Designing a minibinder for a Thermoprotei DUF424 family protein

The target is a DUF424 family protein from Thermoprotei.

Target sequence: MADLYSLKIIKTESSKTVLVCDAELLGKKFTESKGVLDISEEYYGGEIVEEEAVMTELINADYISLVGERSVNLGVKSGMIHPEAVTRISGIPYAIFVNTLF

Starting binder: GVEIEVEFLNGEVDEELTRRIKERLRRVWEEEPEKRNPESLGFATKDVVKEVNPERPYGIPVAVDGNHVKVFLRILN

Co-folded model of the target and the binder:
Amino acid sequence: MADLYSLKIIKTESSKTVLVCDAELLGKKFTESKGVLDISEEYYGGEIVEEEAVMTELINADYISLVGERSVNLGVKSGMIHPEAVTRISGIPYAIFVNTLF
Amino acid sequence: GVEIEVEFLNGEVDEELTRRIKERLRRVWEEEPEKRNPESLGFATKDVVKEVNPERPYGIPVAVDGNHVKVFLRILN
Repeated sequence: MADLYSLKIIKTESSKTVLVCDAELLGKKFTESKGVLDISEEYYGGEIVEEEAVMTELINADYISLVGERSVNLGVKSGMIHPEAVTRISGIPYAIFVNTLF
Repeated sequence: GVEIEVEFLNGEVDEELTRRIKERLRRVWEEEPEKRNPESLGFATKDVVKEVNPERPYGIPVAVDGNHVKVFLRILN
């Protein structure tokens, strides 16, 4: 059985934003004293896909946001996210990548 | 306070860029507490990189663990 992800791509003429979360986390919100992780359908909701589609889109993205254990692991597997650059809110891992070119 | 770690994943360590990033992120941390998150700190780091080395693209993974900020810089090809 394949793991599922929500994949949202936002393109402009000069940039590509890729937002990914583990599919089961979509719509959930986590709060703790140091922060809030809001995995809203409005922001993260996209096409429900398998790993291969996520990996394809990560390698040329200018901004990446990944939420959840499986999604963050894909970021690391792709080489875009450093394994030590993972933030946790209520135990949920979250990672970002910013490209300086644009 | 805040501890800010800057690590270069490839290429040579740039000490001036490191200093400028740490100065900027400390100011943001202390003056704009709503920006104590990886996204805001990542964009603030991008601003510094563009000021110091505008022609070279970096990828910037950022993490926050309590009062410890980790910034990674990877030269993109």

All structures and changes in binding described here are computer predictions, not laboratory measurements.

1. The binder is altered by Y58S and G59M, and its predicted grip on the target is greatly loosened. In the starting binder, Y58 hydrogen bonds through its backbone to target T100, while G59 only grazes target F97 and V98. The variant has no reliable docked structure. Both positions lie in the binder's second strand, which pairs with the target backbone, so replacing glycine with a long side chain could crowd that pairing, though losing the tyrosine may also matter. The starting binder remains the working design.

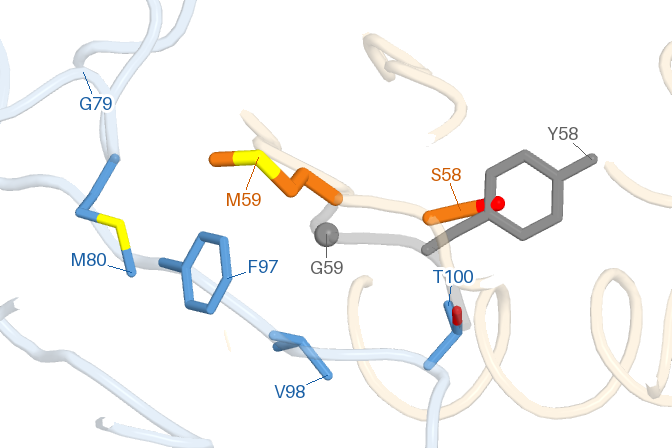
Y58S and G59M near target F97, V98 and T100, with old side chains in gray, new ones in orange and target residues in blue. In every panel, a dashed line is a polar contact in that particular model; the text goes by what most predictions agree on, which may be fewer bonds.

2. K46L with G59V seems, in the model, to hurt binding badly. Binder K46, in the second helix, lies against target V98 and T100 and hydrogen bonds to the backbone of target N99. Leucine can offer hydrophobic contact but no side-chain hydrogen bond. No convincing complex emerges, and the pair is dropped. Both variants that replace G59 fare poorly, which suggests there is little room there, but each also carries another substitution.

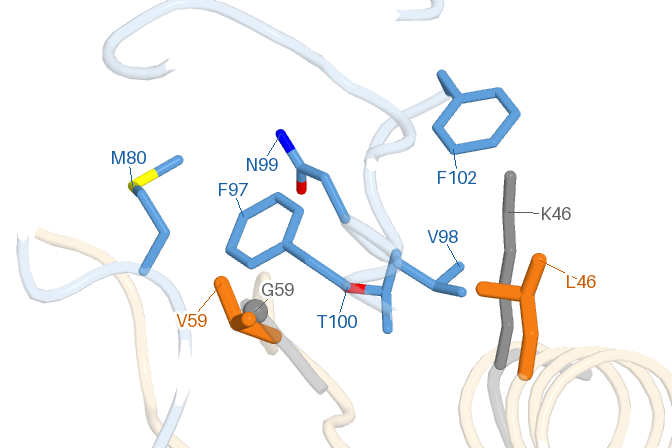
K46L and G59V, with target F97, V98, N99 and T100.

3. For V6I with F43E, predicted affinity declines from the working design. Binder position 6, in the first strand, makes no lasting target contact with either side chain. Binder F43, in the second helix, rests on target Y63 and V98, whereas glutamate only brushes V98. Binder K46 and K50 also lose their hydrogen bonds to the target backbone, although binder Y58 gains packing on target T100 and binder K70 forms a salt bridge with target E84. A charge on a hydrophobic patch is the likelier culprit, but V6I could act through the binder's fold. Neither is kept.

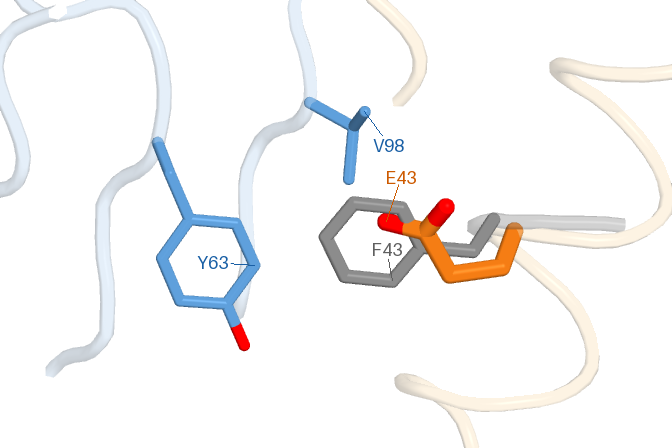
F43E beside target Y63 and V98.

4. Introducing E39Q and V62Q sharply weakens the modelled hold on the target. Binder E39, in the second helix, lies against target Y63 and hydrogen bonds to it, and binder V62, in the second strand, touches target I96. The variant cannot be placed with confidence. Glutamine can still hydrogen bond at 39, but at 62 it puts a polar amide against a hydrophobic side chain. That is a plausible cost, though the two effects cannot be separated. The working design stays as it is.

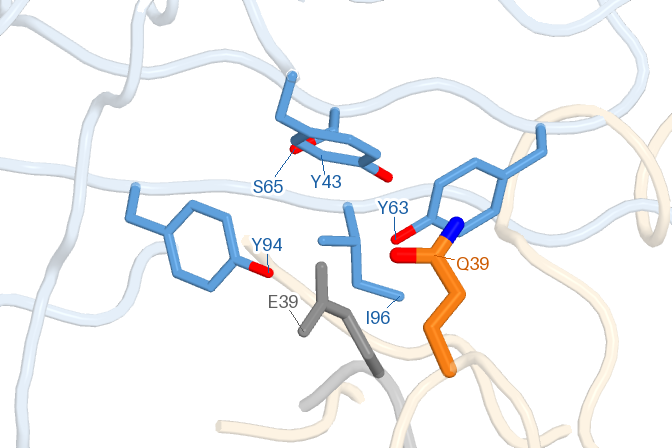
E39Q, with target Y63, Y94 and I96 nearby.

5. F43E paired with V62I appears to hurt predicted binding. Binder I62 keeps the contact with target I96 that valine made, and binder E39 now reaches I96 too. However, binder E43 has no stable contact in place of the phenylalanine's packing on target Y63 and V98. Binder I60 comes off target V98, and binder K46 and K50 again lose their hydrogen bonds to the target backbone. Similar losses with two different partner substitutions point toward F43E as the cause. This pair is set aside.

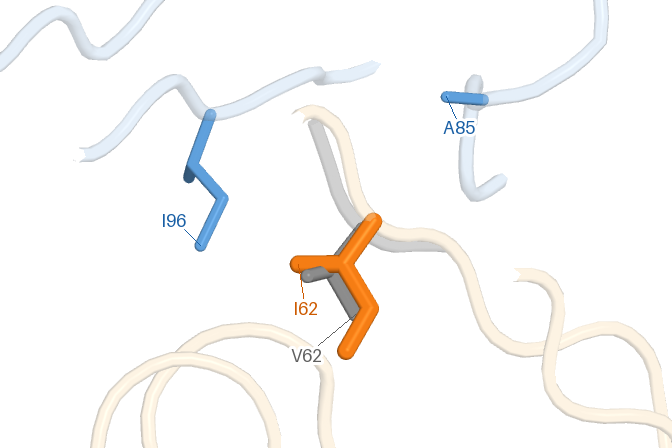
V62I next to target A85 and I96.

6. With E39K and K70N, computed affinity falls far below that of the working design. E39K reverses the charge of the binder residue that hydrogen bonds to target Y63. K70N, in the third strand, removes a positive charge that makes only glancing contact with target E84. Either could upset the local electrostatics, but the model finds no dependable binding arrangement to show which does. Both are discarded.

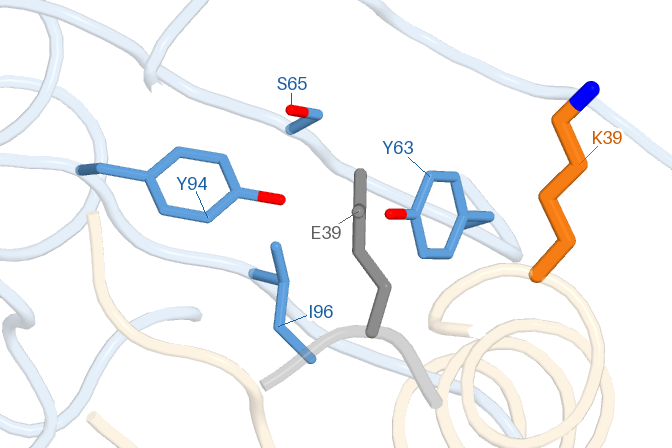
E39K among target Y63, S65, Y94 and I96.

7. The binder takes E39M and F43W, and its predicted grip loosens. Binder M39 still lies against target Y63 but lacks the glutamate's hydrogen bond. Binder W43 touches target F102 instead of Y63 and V98. Binder K46 loses its bond to the backbone of target N99 and binder I60 leaves target V98, while binder K70 gains a salt bridge to target E84. Hydrophobic character alone is apparently not enough on this face of the helix, where ring size or the lost hydrogen bond may count. E39 and F43 stay.

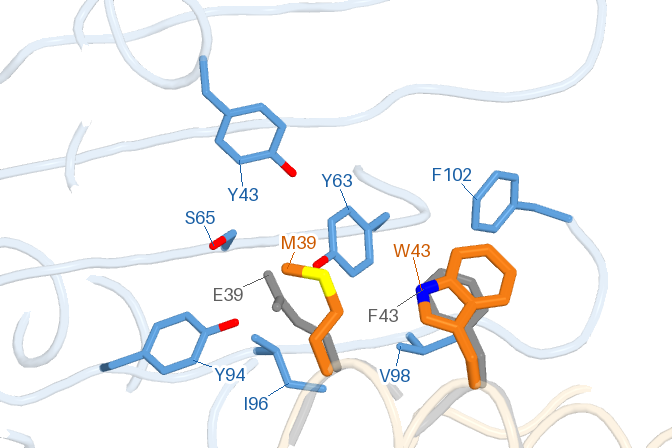
E39M and F43W, with target Y63, I96, V98 and F102.

8. L76W on its own looks very damaging to modelled binding. Binder L76 sits in a loop at the end of the chain, against target F97 and N99. With tryptophan there, no trustworthy complex is predicted. The likely explanation is that the space suits a leucine but cannot take a large, rigid double ring. Leucine is retained.

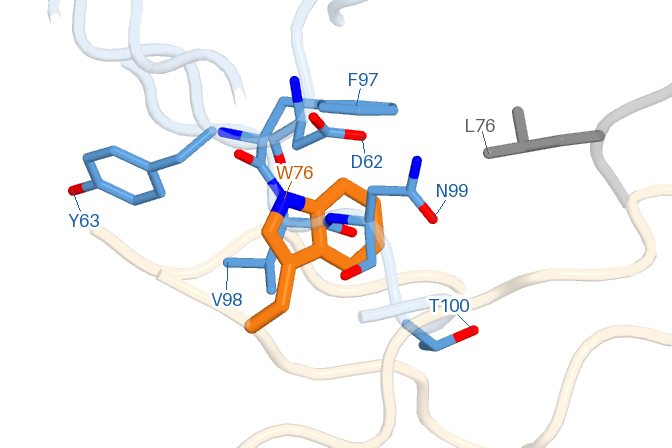
L76W near target F97, V98 and N99.

9. For K70R, predicted affinity shows no real departure from the working design. Where the binder's lysine hardly reaches target E84, arginine lies against it and forms a salt bridge. The pairing is chemically sensible, but an exposed salt bridge competes with water and often adds little, which may be the case here. The working design keeps K70.

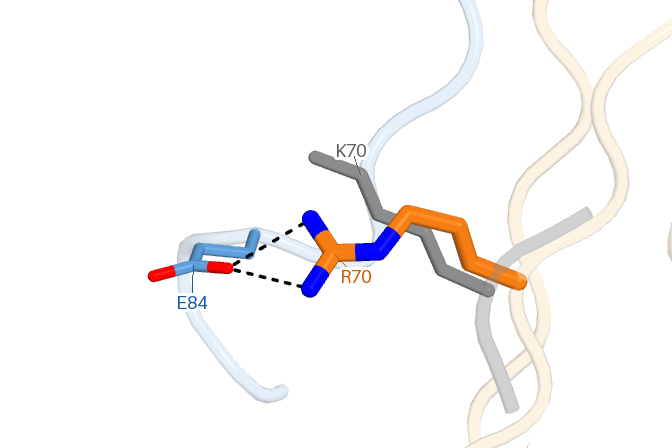
K70R and target E84.

10. The binder is changed by P57E, and its modelled grip tightens. Binder P57, in the loop just before the second strand, touches only target L101. Glutamate keeps that contact, lies along target N99 and hydrogen bonds to it. Binder F43 also picks up target F102. Hydrogen bonds from binder K46, K50 and R74 to the target backbone disappear, so the gain is not simply a matter of more bonds. A side chain with both reach and a polar tip seems to suit this spot. P57E enters the working design.

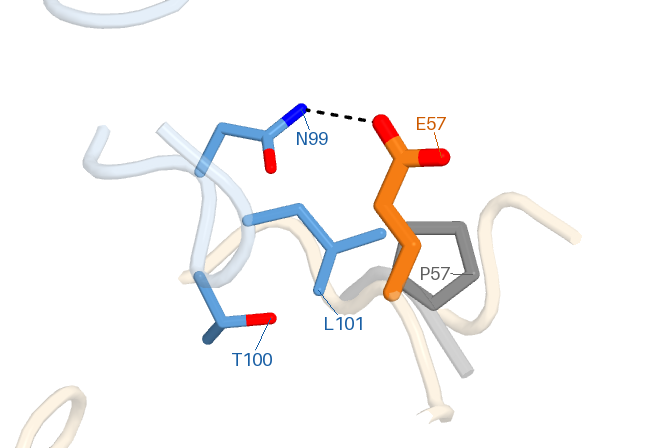
P57E alongside target N99, T100 and L101.

11. E55N seems not to matter for predicted binding. This binder loop residue only skims target L101, whether it is glutamate or asparagine. Its charge apparently contributes little at the rim of the interface. The substitution is not carried forward.

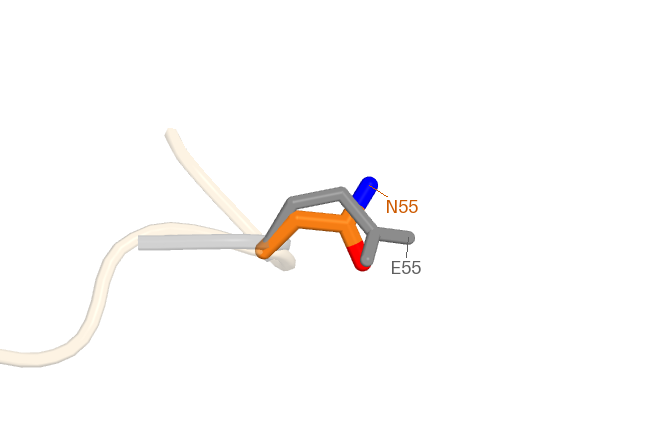
E55N, with no target residue close enough to be drawn.

12. With A63R, expected affinity drops steeply from the working design. Binder A63, in the second strand, sets its methyl group against target A85 and V86. The arginine variant yields no credible docked model. Although the acidic target E84 is nearby, a long, charged side chain probably cannot fit where the two chains approach so closely. Alanine stays.

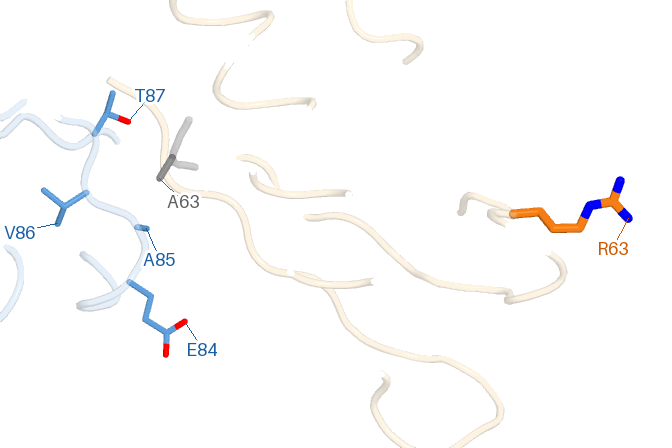
A63R with target E84, A85, V86 and T87.

13. The binder receives E57S, and its predicted hold weakens. Serine still hydrogen bonds to target N99 and touches target L101, but it no longer packs along N99, and binder F43 loses target F102. Since the hydrogen bond survives, the glutamate's advantage may lie in its length or charge. The working design keeps E57.

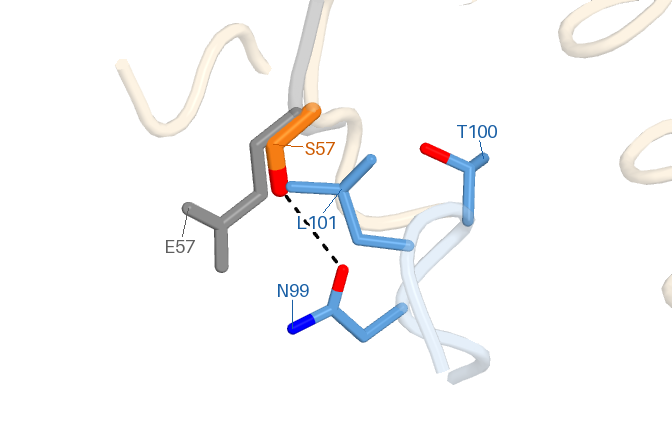
E57S beside target N99, T100 and L101.

14. F72M appears, by prediction, to hurt binding severely. The ring of binder F72, in the third strand, spans target H82, E84 and A85, while methionine reaches only H82. The neighboring binder strand suffers too, with I60 losing target V98 and P61 losing target F97. This suggests that the broad, rigid ring both covers the target loop and helps seat the binder's sheet, which a narrow, flexible side chain does less well. F72 is kept.

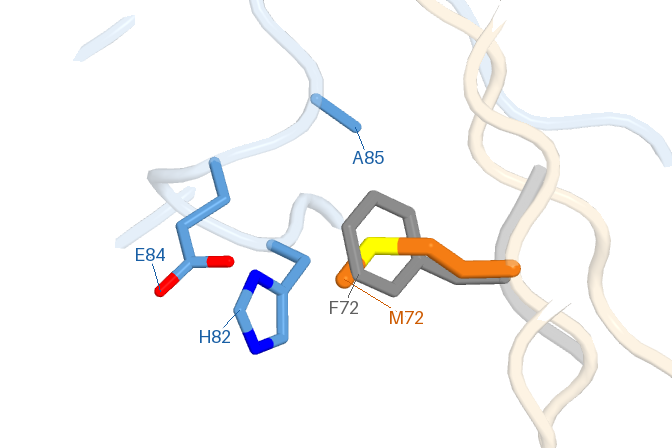
F72M against target H82, E84 and A85.

15. For I60V with K70D, computed affinity lands well below the working design. Binder I60 is central to the strand pairing, with a backbone hydrogen bond to target V98 and packing on target V98 and T100. Valine could keep the backbone bond but fills less space, and K70D puts a negative charge near target E84. Poorer packing and repulsion are both plausible, and with no reliable complex neither can be singled out. The pair is dropped.

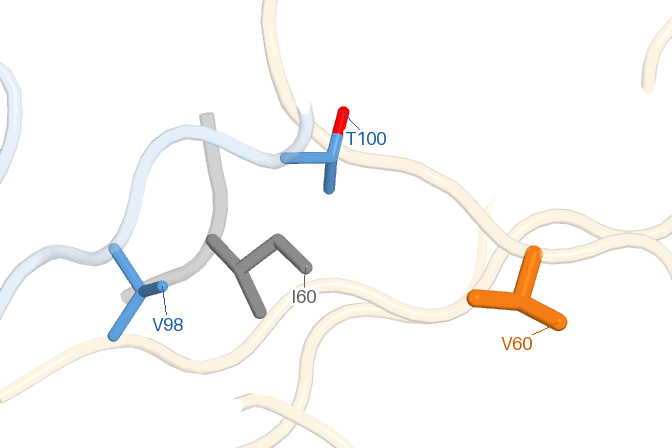
I60V near target V98 and T100.

16. Making E57L and Y58N greatly loosens the binder's predicted grip. Leucine cannot form the side-chain hydrogen bond that binder E57 makes to target N99. Binder Y58 bonds to target T100 through its backbone, which asparagine could do in principle, but asparagine is less inclined to form a strand. The variant does not dock convincingly. As with Y58S, a second substitution clouds the tyrosine's role. The working design is unchanged.

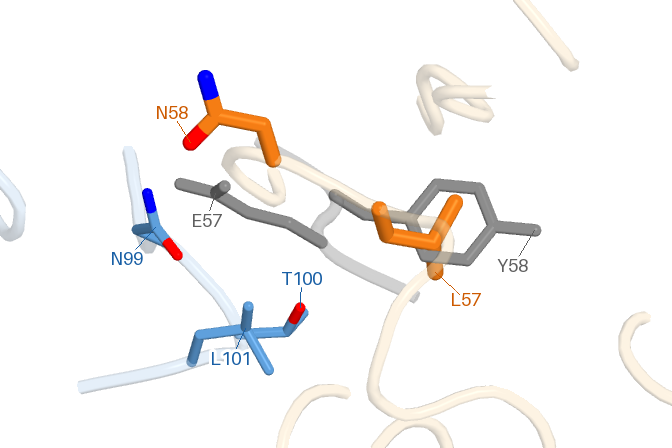
E57L and Y58N, with target N99, T100 and L101.

17. E57Q with A63I seems to do heavy harm to modelled binding. Glutamine preserves the length of binder E57 and could still hydrogen bond to target N99. Isoleucine adds branched bulk where binder A63 meets target A85 and V86. No well-defined complex is predicted. Given the A63R result, crowding at 63 is the stronger suspect, even with a hydrophobic residue, though E57Q may contribute. Neither is adopted.

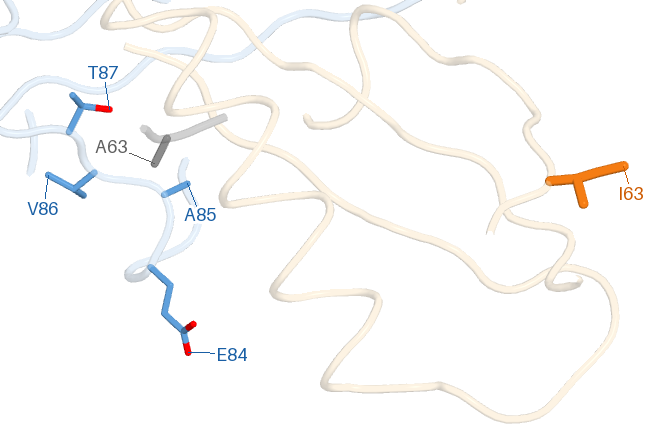
A63I among target E84, A85, V86 and T87.

18. With E57S and P61W, predicted affinity improves greatly over the working design. Binder S57 bonds to target N99 and touches target L101, as in variant 13. Binder P61, in the second strand, contacts only target H82 and F97. Tryptophan keeps both, adds target I81 and A85, and hydrogen bonds to the backbone of target M80. Binder F43 and I60 lose their packing on target V98, and binder V62 leaves target I96. Because E57S alone was unfavorable, the gain can be attributed to P61W, whose ring probably fills space that proline left open while anchoring its NH. Both substitutions are carried forward.

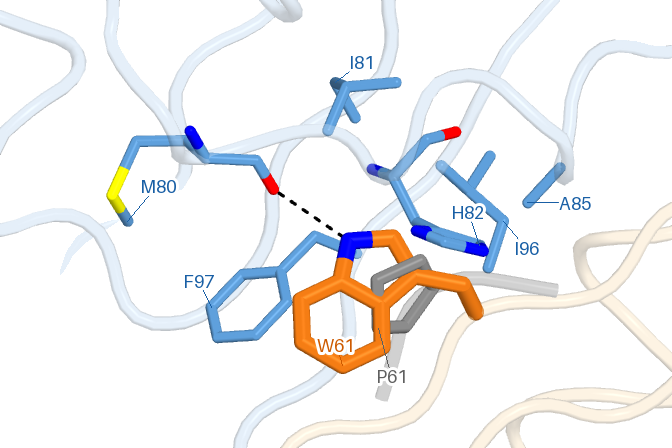
P61W with target M80, I81, H82, A85 and F97.

Variant 18 is the best design overall. It differs from the start by P57S and P61W, has a confidently modelled interface and is predicted to bind far better.

Final binder: GVEIEVEFLNGEVDEELTRRIKERLRRVWEEEPEKRNPESLGFATKDVVKEVNPERSYGIWVAVDGNHVKVFLRILN

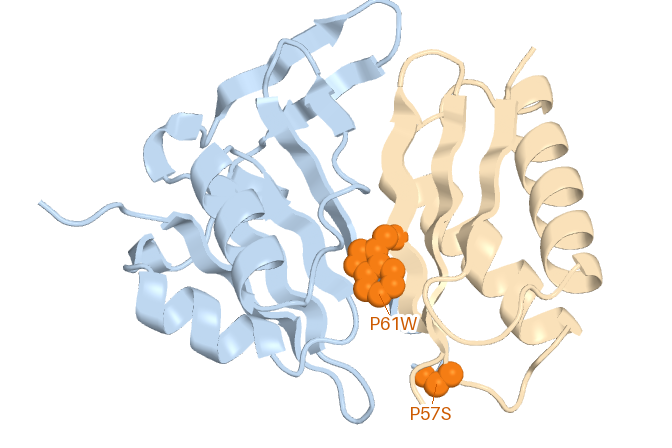
The whole final complex, with the target in pale blue, the binder in pale orange and side chains that differ from the start as orange spheres.

For this target, the predictions favor a binder strand whose backbone bonds to target T87, V98 and T100 through binder V64, I60 and Y58. Along that strand, they favor tryptophan at 61, reaching target M80, I81, H82, A85 and F97, and a small residue at 63, facing target A85. Binder F72 should keep its ring over target H82, E84 and A85, and leucine is preferred to tryptophan at 76. At binder 57, a polar side chain can engage target N99. Glutamate beats proline and serine there, but is untested alongside W61.

Paired substitutions give weaker support for keeping binder G59, Y58 and I60, a hydrophobic residue at 62, E39 and F43 against target Y63, and K46 against target V98 and T100. The predictions argue against bulk at binder 63 and 76, and probably against bulk at 59 or an acid at 43. Swapping lysine for arginine at binder 70, or glutamate for asparagine at 55, offers no clear predicted gain.